# Shaping a nanobody against a stress responsive alpha/beta barrel protein

The target is a stress responsive alpha/beta barrel protein from Actinomycetes.

Target sequence: MISHLAVFRWHDDVDPADVERLCAALATLPAQIPELASYRFGPDLGLRAGNADFGVLAQLPDAAAVATYLDHPAHQDVVRTFTSVMVAQRATVQFVSG

Starting nanobody, numbered sequentially along the chain: QVQLQESGGGLVQAGGSLRLSCAASGTTFIIALSGWYRQAPGKEREFVATITYRGIPYYADSVKGRFTISRDNAKNTVYLQMNSLKPEDTAVYYCAVSLDLYSGNYYWGQGTQVTVSS

Modelled complex:
Amino acid sequence: MISHLAVFRWHDDVDPADVERLCAALATLPAQIPELASYRFGPDLGLRAGNADFGVLAQLPDAAAVATYLDHPAHQDVVRTFTSVMVAQRATVQFVSG
Amino acid sequence: QVQLQESGGGLVQAGGSLRLSCAASGTTFIIALSGWYRQAPGKEREFVATITYRGIPYYADSVKGRFTISRDNAKNTVYLQMNSLKPEDTAVYYCAVSLDLYSGNYYWGQGTQVTVSS
């Protein structure tokens, strides 16, 4: 099992309604991408100074499934519509899990 | 368990309109996200529209401008107004609801058939 983790910091002009729209869009992906074994995302809780603003955690069975997820038209539509205009800084990592 | 009752499907001529309804019961929790998905024969399930508890909608590009999603929180009911229907909109339409906004774990309806004739 592979975990794909994305962590975002927003541009200053991103508001809570923008984040809610992104969440509604991300929530459509498990029904469209059967390779997703687990999917979780959401805004940072603010428990520590210096935290990023948002996290996305996907679990996938192998590297081919990671590619299918990242290149899936539904995922690319979410990126084009939301994260490409909202995200000021991004970090991503894939690691063996589970 | 959350139970969903869909209604409003049927046969309609291209250019026509239909309104789908989906009433949820069996929960006292807030329904954070409601939506519609569709599946045509031989195709994978396709996203159509979602709406959050606060009324923020999100649409697939293929239906944007033609379909309008809305919800009545007092009745736990979500609606899909479908205008300017095309033959490619022909599918079984499934209502889906989630008790949280952060995962996409849905309860699903049984589906209602929409058929658009040319």

All structures and binding effects here are model predictions, so experiments might show something different.

## Variant 1

With leucine 33 to phenylalanine and arginine 54 to threonine, the nanobody is predicted to bind far less tightly. Leu33 in CDR1 rests on target Ala24, and Arg54 in CDR2 forms a salt bridge with target Glu20. The variant has no reliable pose, though crowding by the larger ring is one possible cause.

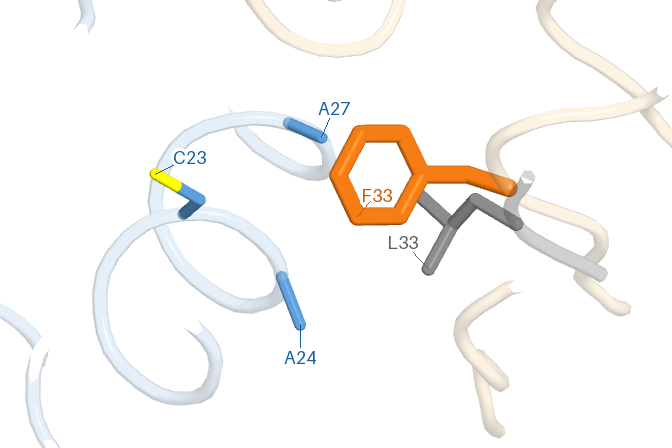
Leucine 33 to phenylalanine near target Cys23, Ala24 and Ala27, with the old side chain gray, the new one orange and the target blue. Here and below, any dashes link polar atoms that lie close in one sampled model; only those that persist from model to model count as bonds in the text.

## Variant 2

Our model estimates that tyrosine 102 to histidine with glycine 104 to lysine sharply diminishes binding. In CDR3, Tyr102 lies against target Cys23, Phe41, Gly42 and Pro43, and its backbone hydrogen bonds to that of Phe41. Gly104 grazes target Ala27 and Pro30. No dependable pose remains, perhaps because histidine covers less surface or lysine lacks room.

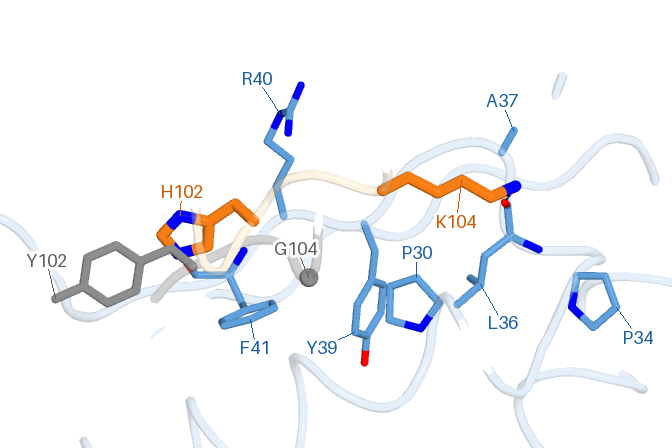
Tyrosine 102 to histidine and glycine 104 to lysine, near target Pro30, Tyr39, Arg40 and Phe41.

## Variant 3

Phenylalanine 29 to arginine and alanine 32 to glutamate are together expected to raise affinity, making this the running best. Neither CDR1 position touches the target consistently, before or after, so contacts do not explain the gain.

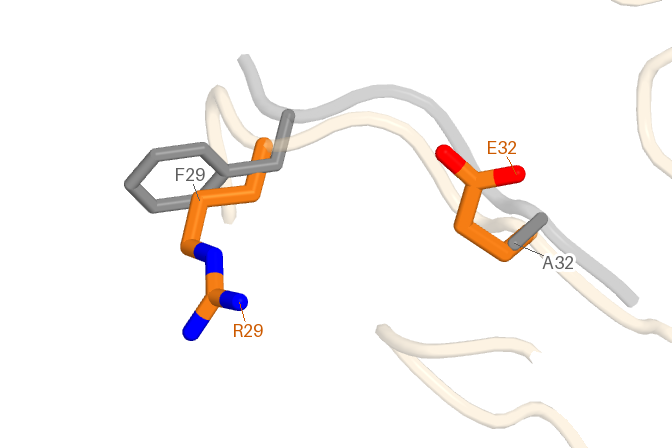
Phenylalanine 29 to arginine and alanine 32 to glutamate, with no target residue close enough to draw.

## Variant 4

For arginine 54 to serine with tyrosine 106 to phenylalanine, the computed effect on binding is positive, and both carry forward. Ser54 replaces the salt bridge to target Glu20 with a hydrogen bond. Lacking a hydroxyl, Phe106 loses the bond to the target's Ala27 backbone and only brushes that residue.

Meanwhile, binder Tyr37 gains a hydrogen bond to the backbone of target Thr28, and binder Leu101 leaves Glu20. The nanobody may be seated a little differently, but neither mutation can take sole credit.

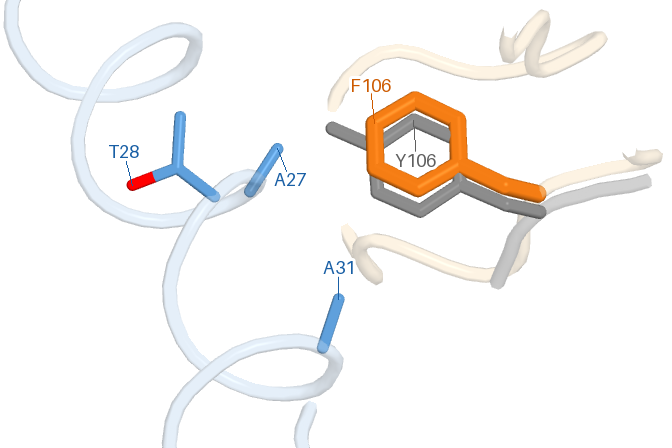
Tyrosine 106 to phenylalanine beside target Ala27, Thr28 and Ala31.

## Variant 5

The predicted verdict on tyrosine 58 to methionine with tyrosine 102 to phenylalanine is detrimental. Tyr58 in CDR2 spans target Ala25, Thr28 and Phe82, whereas methionine reaches only Ala25, and binder Ile56 also loses target Ala17. Phe102 keeps the tyrosine's contacts, so losing the broad ring at 58 is the more visible explanation.

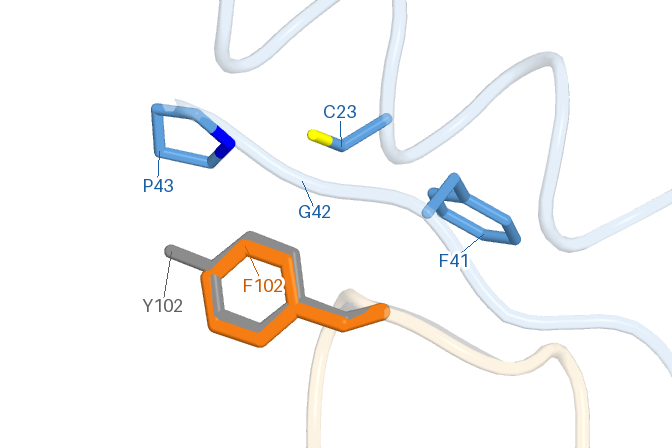
Tyrosine 102 to phenylalanine against target Cys23, Phe41, Gly42 and Pro43.

## Variant 6

Combining leucine 33 to phenylalanine, threonine 52 to valine, leucine 101 to tyrosine and phenylalanine 106 to isoleucine should, by prediction, make binding much weaker. Phe33 spreads from target Ala24 onto Cys23, Ala27 and Phe41, Tyr101 stays on Cys23, and Ile106 meets Pro30 and Ala31.

However, valine cannot make Thr52's hydrogen bond to target Glu20. Binder Tyr102 loses Cys23 and its backbone bond to Phe41, and binder Tyr37 loses its bond to Thr28. The new contacts seem to come at the expense of more valuable ones.

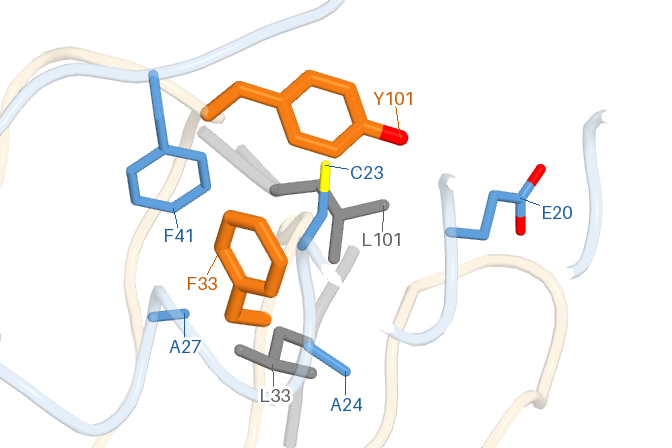
Leucine 33 to phenylalanine and leucine 101 to tyrosine, near target Glu20, Cys23, Ala24, Ala27 and Phe41.

## Variant 7

With leucine 33 to proline and glycine 104 to asparagine, the modelled complex is far weaker than the running best, and its pose is uncertain. Proline could distort the backbone where Leu33 meets target Ala24. Asparagine adds bulk where glycine skims target Ala27, Pro30 and Phe41.

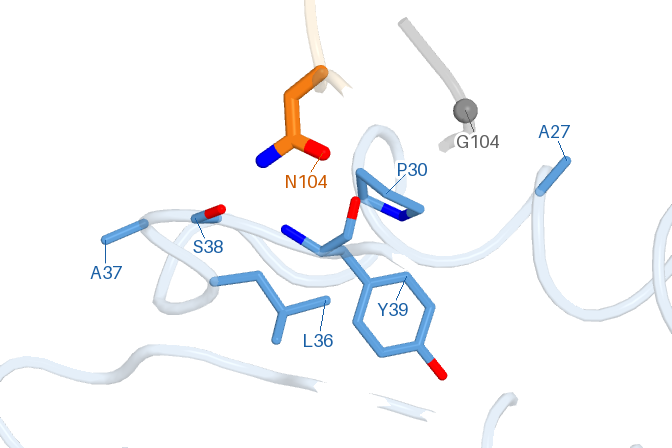
Glycine 104 to asparagine, laid onto the earlier design's pose near target Ala27, Pro30 and Tyr39.

## Variant 8

Our model estimates that threonine 50 to leucine with serine 54 to threonine leaves binding about the same, so neither is kept. Position 50 still only grazes target Ala24 and Thr28, while Thr54 retains the hydrogen bond to target Glu20 and adds packing.

Other changes may cancel: binder Asp100 gains a salt bridge to target Arg40, while binder Tyr37 loses its Thr28 bond and binder Phe47 leaves Gln32. Threonine's acceptability here casts suspicion on Phe33 in variant 1.

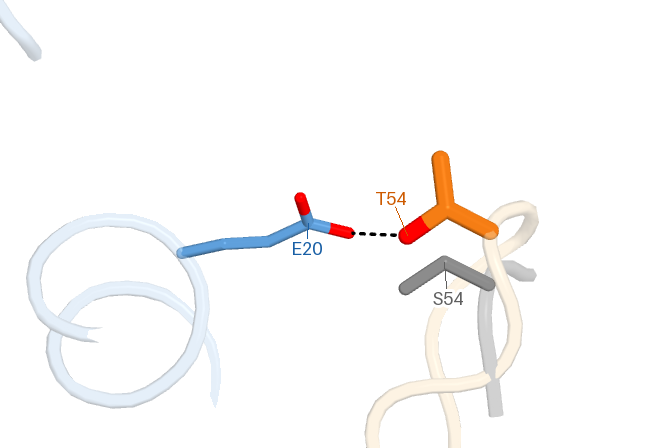
Serine 54 to threonine beside target Glu20.

## Variant 9

Arginine 29 to glycine, glutamate 32 to alanine, serine 103 to threonine and phenylalanine 106 to tyrosine are together expected to lower affinity greatly. Positions 29 and 32 remain out of contact. Ser103 skims target Pro30, Tyr39 and Phe41, whereas threonine leans on Arg40. Tyr106 recovers its bond to target Ala27, but binder Tyr37 loses its bond to Thr28. Much of variant 3 and part of variant 4 are undone here, which may contribute.

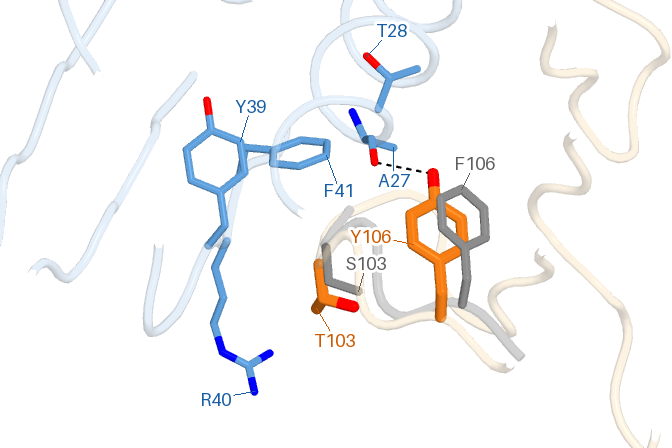
Serine 103 to threonine and phenylalanine 106 to tyrosine, near target Ala27, Thr28, Tyr39, Arg40 and Phe41.

## Variant 10

For serine 54 to glycine, tyrosine 102 to histidine, serine 103 to arginine and glycine 104 to threonine, the computed effect is strongly negative. No clear pose emerges. Glycine removes a hydroxyl that bonds to target Glu20, and the other mutations rewrite the CDR3 stretch beside target Phe41, so both loops may suffer.

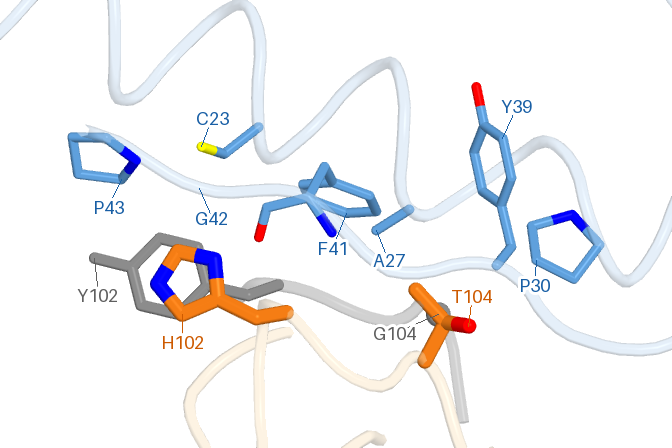
Tyrosine 102 to histidine and glycine 104 to threonine, near target Cys23, Ala27, Pro30 and Phe41.

## Variant 11

Threonine 50 to glutamate with glycine 104 to aspartate is predicted to be highly detrimental, and the model cannot place it reliably. Thr50 sits by target Ala24 and Thr28, and Gly104 by Ala27, Pro30 and Phe41. Burying acids against these uncharged residues would plausibly cost them water without supplying a partner charge.

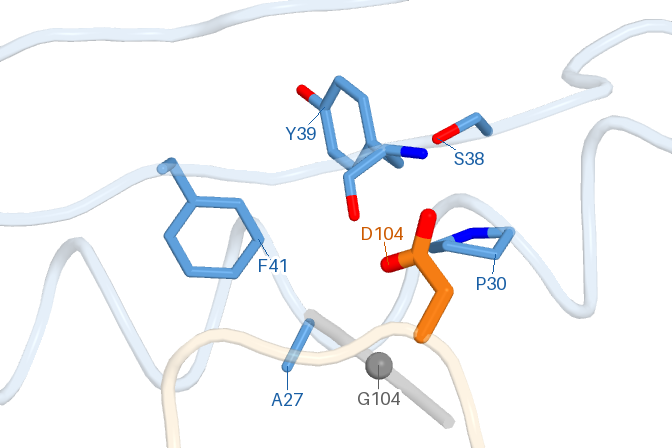
Glycine 104 to aspartate, laid onto the earlier design's pose near target Ala27, Pro30 and Phe41.

## Variant 12

Adding threonine 52 to arginine and serine 103 to isoleucine should make modelled binding much weaker. Arginine might seem a natural partner for target Glu20, but Thr52 already touches and hydrogen bonds to it, so a long side chain may not fit. Isoleucine adds branched bulk near target Phe41. Without a trustworthy pose, both explanations are tentative.

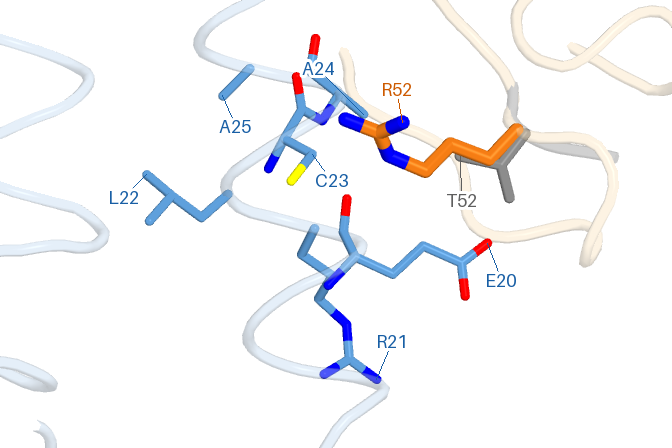
Threonine 52 to arginine, laid onto the earlier design's pose near target Glu20, Arg21 and Ala24.

## Variant 13

With threonine 50 to glutamine, threonine 52 to tryptophan, tyrosine 102 to arginine and serine 103 to tyrosine, the nanobody is predicted to bind far less tightly than the running best. It finds no settled pose. Small residues facing target Glu20, Ala24 and Phe41 grow, while a charge replaces the ring on target Cys23 and Pro43. Crowding and lost packing are both plausible.

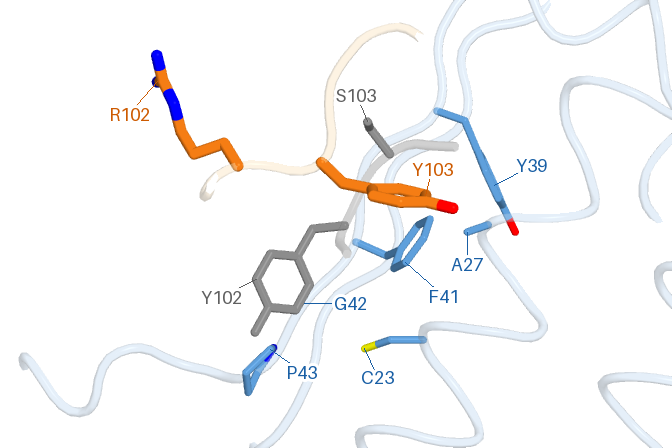
Tyrosine 102 to arginine and serine 103 to tyrosine, laid onto the earlier design's pose near target Cys23, Tyr39 and Phe41.

## Variant 14

Our model estimates that threonine 52 to proline, serine 54 to glycine, serine 103 to asparagine and glycine 104 to histidine together diminish binding sharply. His104 finds target Pro30 and Tyr39, and Asn103 brushes Arg40. Pro52 touches target Glu20 and Ala24, but neither it nor Gly54 hydrogen bonds to the glutamate. Binder Ile56 also leaves Ala17 and Glu20, suggesting that CDR2 loosens its hold on this helix.

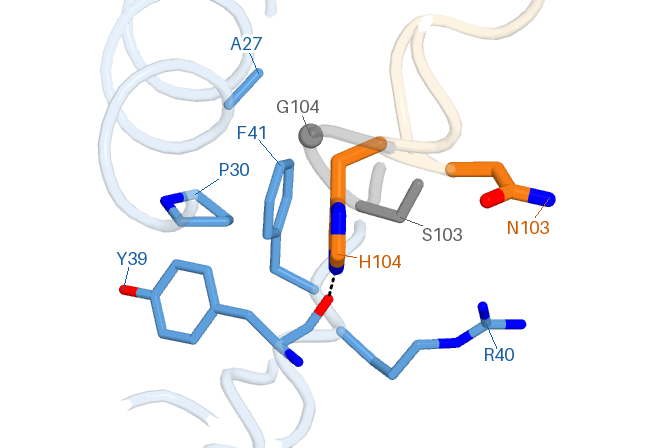
Glycine 104 to histidine and serine 103 to asparagine, near target Pro30, Tyr39, Arg40 and Phe41.

## Variant 15

Tyrosine 102 to phenylalanine with serine 103 to threonine is expected to lower affinity greatly. Phe102 preserves its packing and its backbone bond to target Phe41, and Thr103 again shifts onto target Arg40. The contacts do not explain so large a drop. Threonine's branching might strain the loop, or the tyrosine hydroxyl might matter in some unseen way.

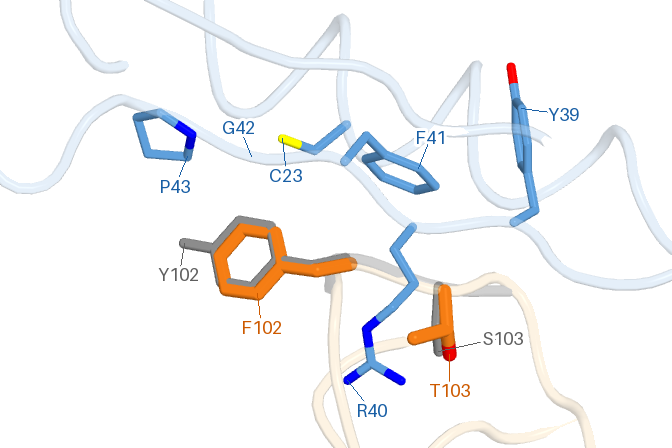
Tyrosine 102 to phenylalanine and serine 103 to threonine, near target Cys23, Arg40, Phe41 and Pro43.

## Variant 16

For tyrosine 58 to leucine, tyrosine 102 to glutamate, serine 103 to threonine and glycine 104 to tryptophan, the computed outcome is strongly negative, with no credible pose. The rings covering target Phe82 and Phe41 both disappear, and the largest side chain replaces glycine beside target Pro30. Any of these could be disruptive.

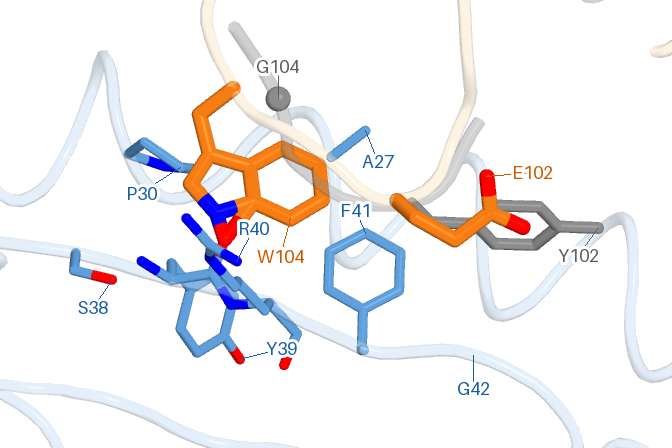
Tyrosine 102 to glutamate and glycine 104 to tryptophan, near target Ala27, Pro30, Tyr39 and Phe41.

## Variant 17

The predicted verdict on tyrosine 58 to glycine with glycine 104 to aspartate is severely detrimental, and the pose is unresolved. Gly58 has no side chain to cover target Ala25, Thr28 and Phe82, while Asp104 again brings charge to a largely nonpolar spot.

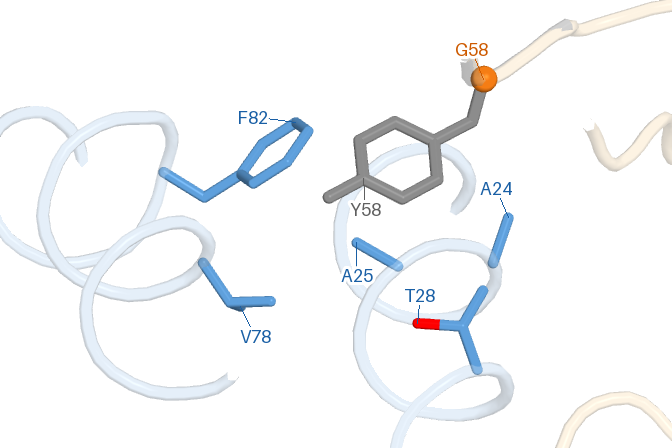
Tyrosine 58 to glycine, laid onto the earlier design's pose near target Ala25, Thr28 and Phe82.

## Variant 18

Adding proline 57 to threonine, leucine 99 to phenylalanine, aspartate 100 to serine and serine 103 to asparagine should make modelled binding tighter, and this becomes the running best. Pro57 makes no lasting contact, but Thr57 hydrogen bonds through its backbone to target Arg21, possibly because removing proline frees the backbone to adjust.

Positions 99 and 100 stay off the target. Asn103 keeps serine's light contacts and also brushes target Arg40, while binder Leu101 regains Glu20. The new bond is an appealing explanation, but no mutation is isolated.

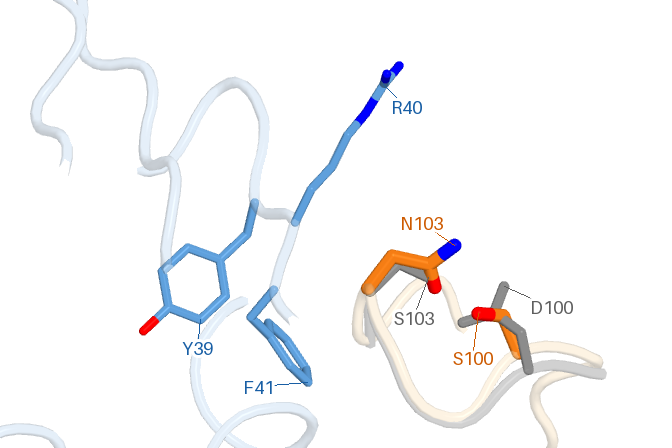
Serine 103 to asparagine and aspartate 100 to serine, near target Tyr39, Arg40 and Phe41.

## Variant 19

With tyrosine 58 to histidine and phenylalanine 106 to tyrosine, the predicted complex is far weaker than the running best. The smaller His58 keeps target Ala25 and Phe82 but loses Ala24 and Thr28. Tyr106 only grazes target Ala27, and binder Tyr37 loses its Thr28 bond, as it did when Tyr106 returned in variant 9. A weaker hold around Thr28 may account for the drop.

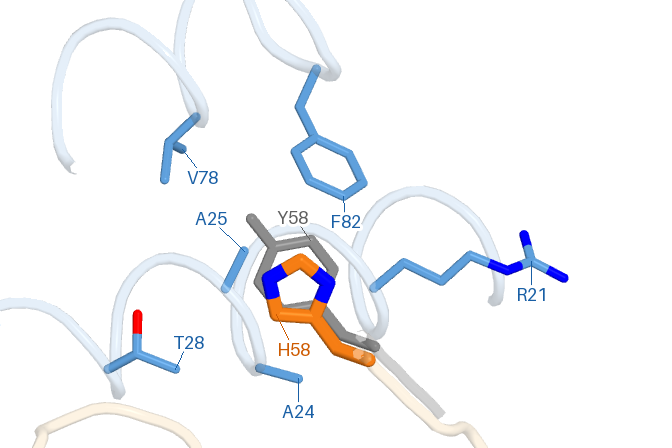
Tyrosine 58 to histidine near target Ala24, Ala25, Thr28 and Phe82.

## What this target wants from a binder

The overall best is variant 18, which also carries the mutations of variants 3 and 4. It is predicted to bind far better than the starting nanobody, with a confidently modelled interface.

Final sequence: QVQLQESGGGLVQAGGSLRLSCAASGTTRIIELSGWYRQAPGKEREFVATITYSGITYYADSVKGRFTISRDNAKNTVYLQMNSLKPEDTAVYYCAVSFSLYNGNFYWGQGTQVTVSS

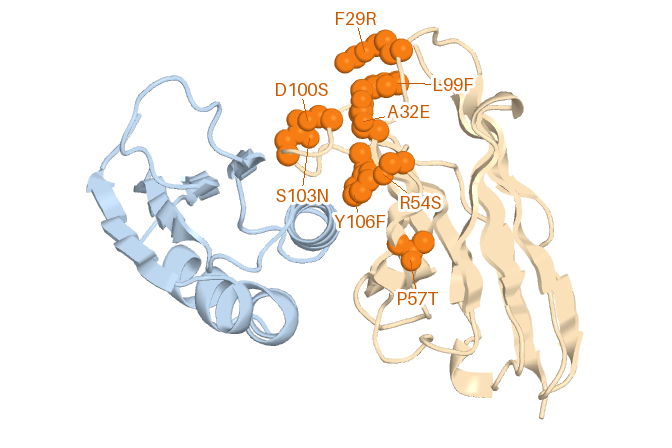
The final complex, with the target pale blue, the binder pale orange and side chains that differ from the start as orange spheres.

The predictions favor two binder tyrosines: Tyr58 across target Ala24, Ala25, Thr28 and Phe82, and Tyr102 against Cys23 and the Phe41 to Pro43 strand, with a backbone bond to Phe41. Every variant replacing either fares worse, though always alongside other mutations.

Target Glu20 appears best served by small hydroxyl residues, threonine at binder position 52 and serine or threonine at 54. Binder Ile56 and Leu101 pack against the same helix, Leu33 covers Ala24, and the Thr57 backbone bonds to Arg21.

The framework contributes too. Binder Tyr37, Phe47 and Trp108 cover target Thr28, Ala31 and Gln32, and binder Asp61 pairs with target Arg80. Phenylalanine at binder position 106 accompanies the favored Tyr37 bond to Thr28. Binder Arg29, Glu32, Phe99 and Ser100 arrive with predicted gains that their contacts do not explain.

In CDR3, the predictions favor serine or asparagine at 103 and glycine at 104, where every replacement comes with a large loss. They argue against added bulk at binder positions 33 and 52, long polar side chains at 50, and any new packing that sacrifices the hydrogen bonds to target Glu20 and Phe41.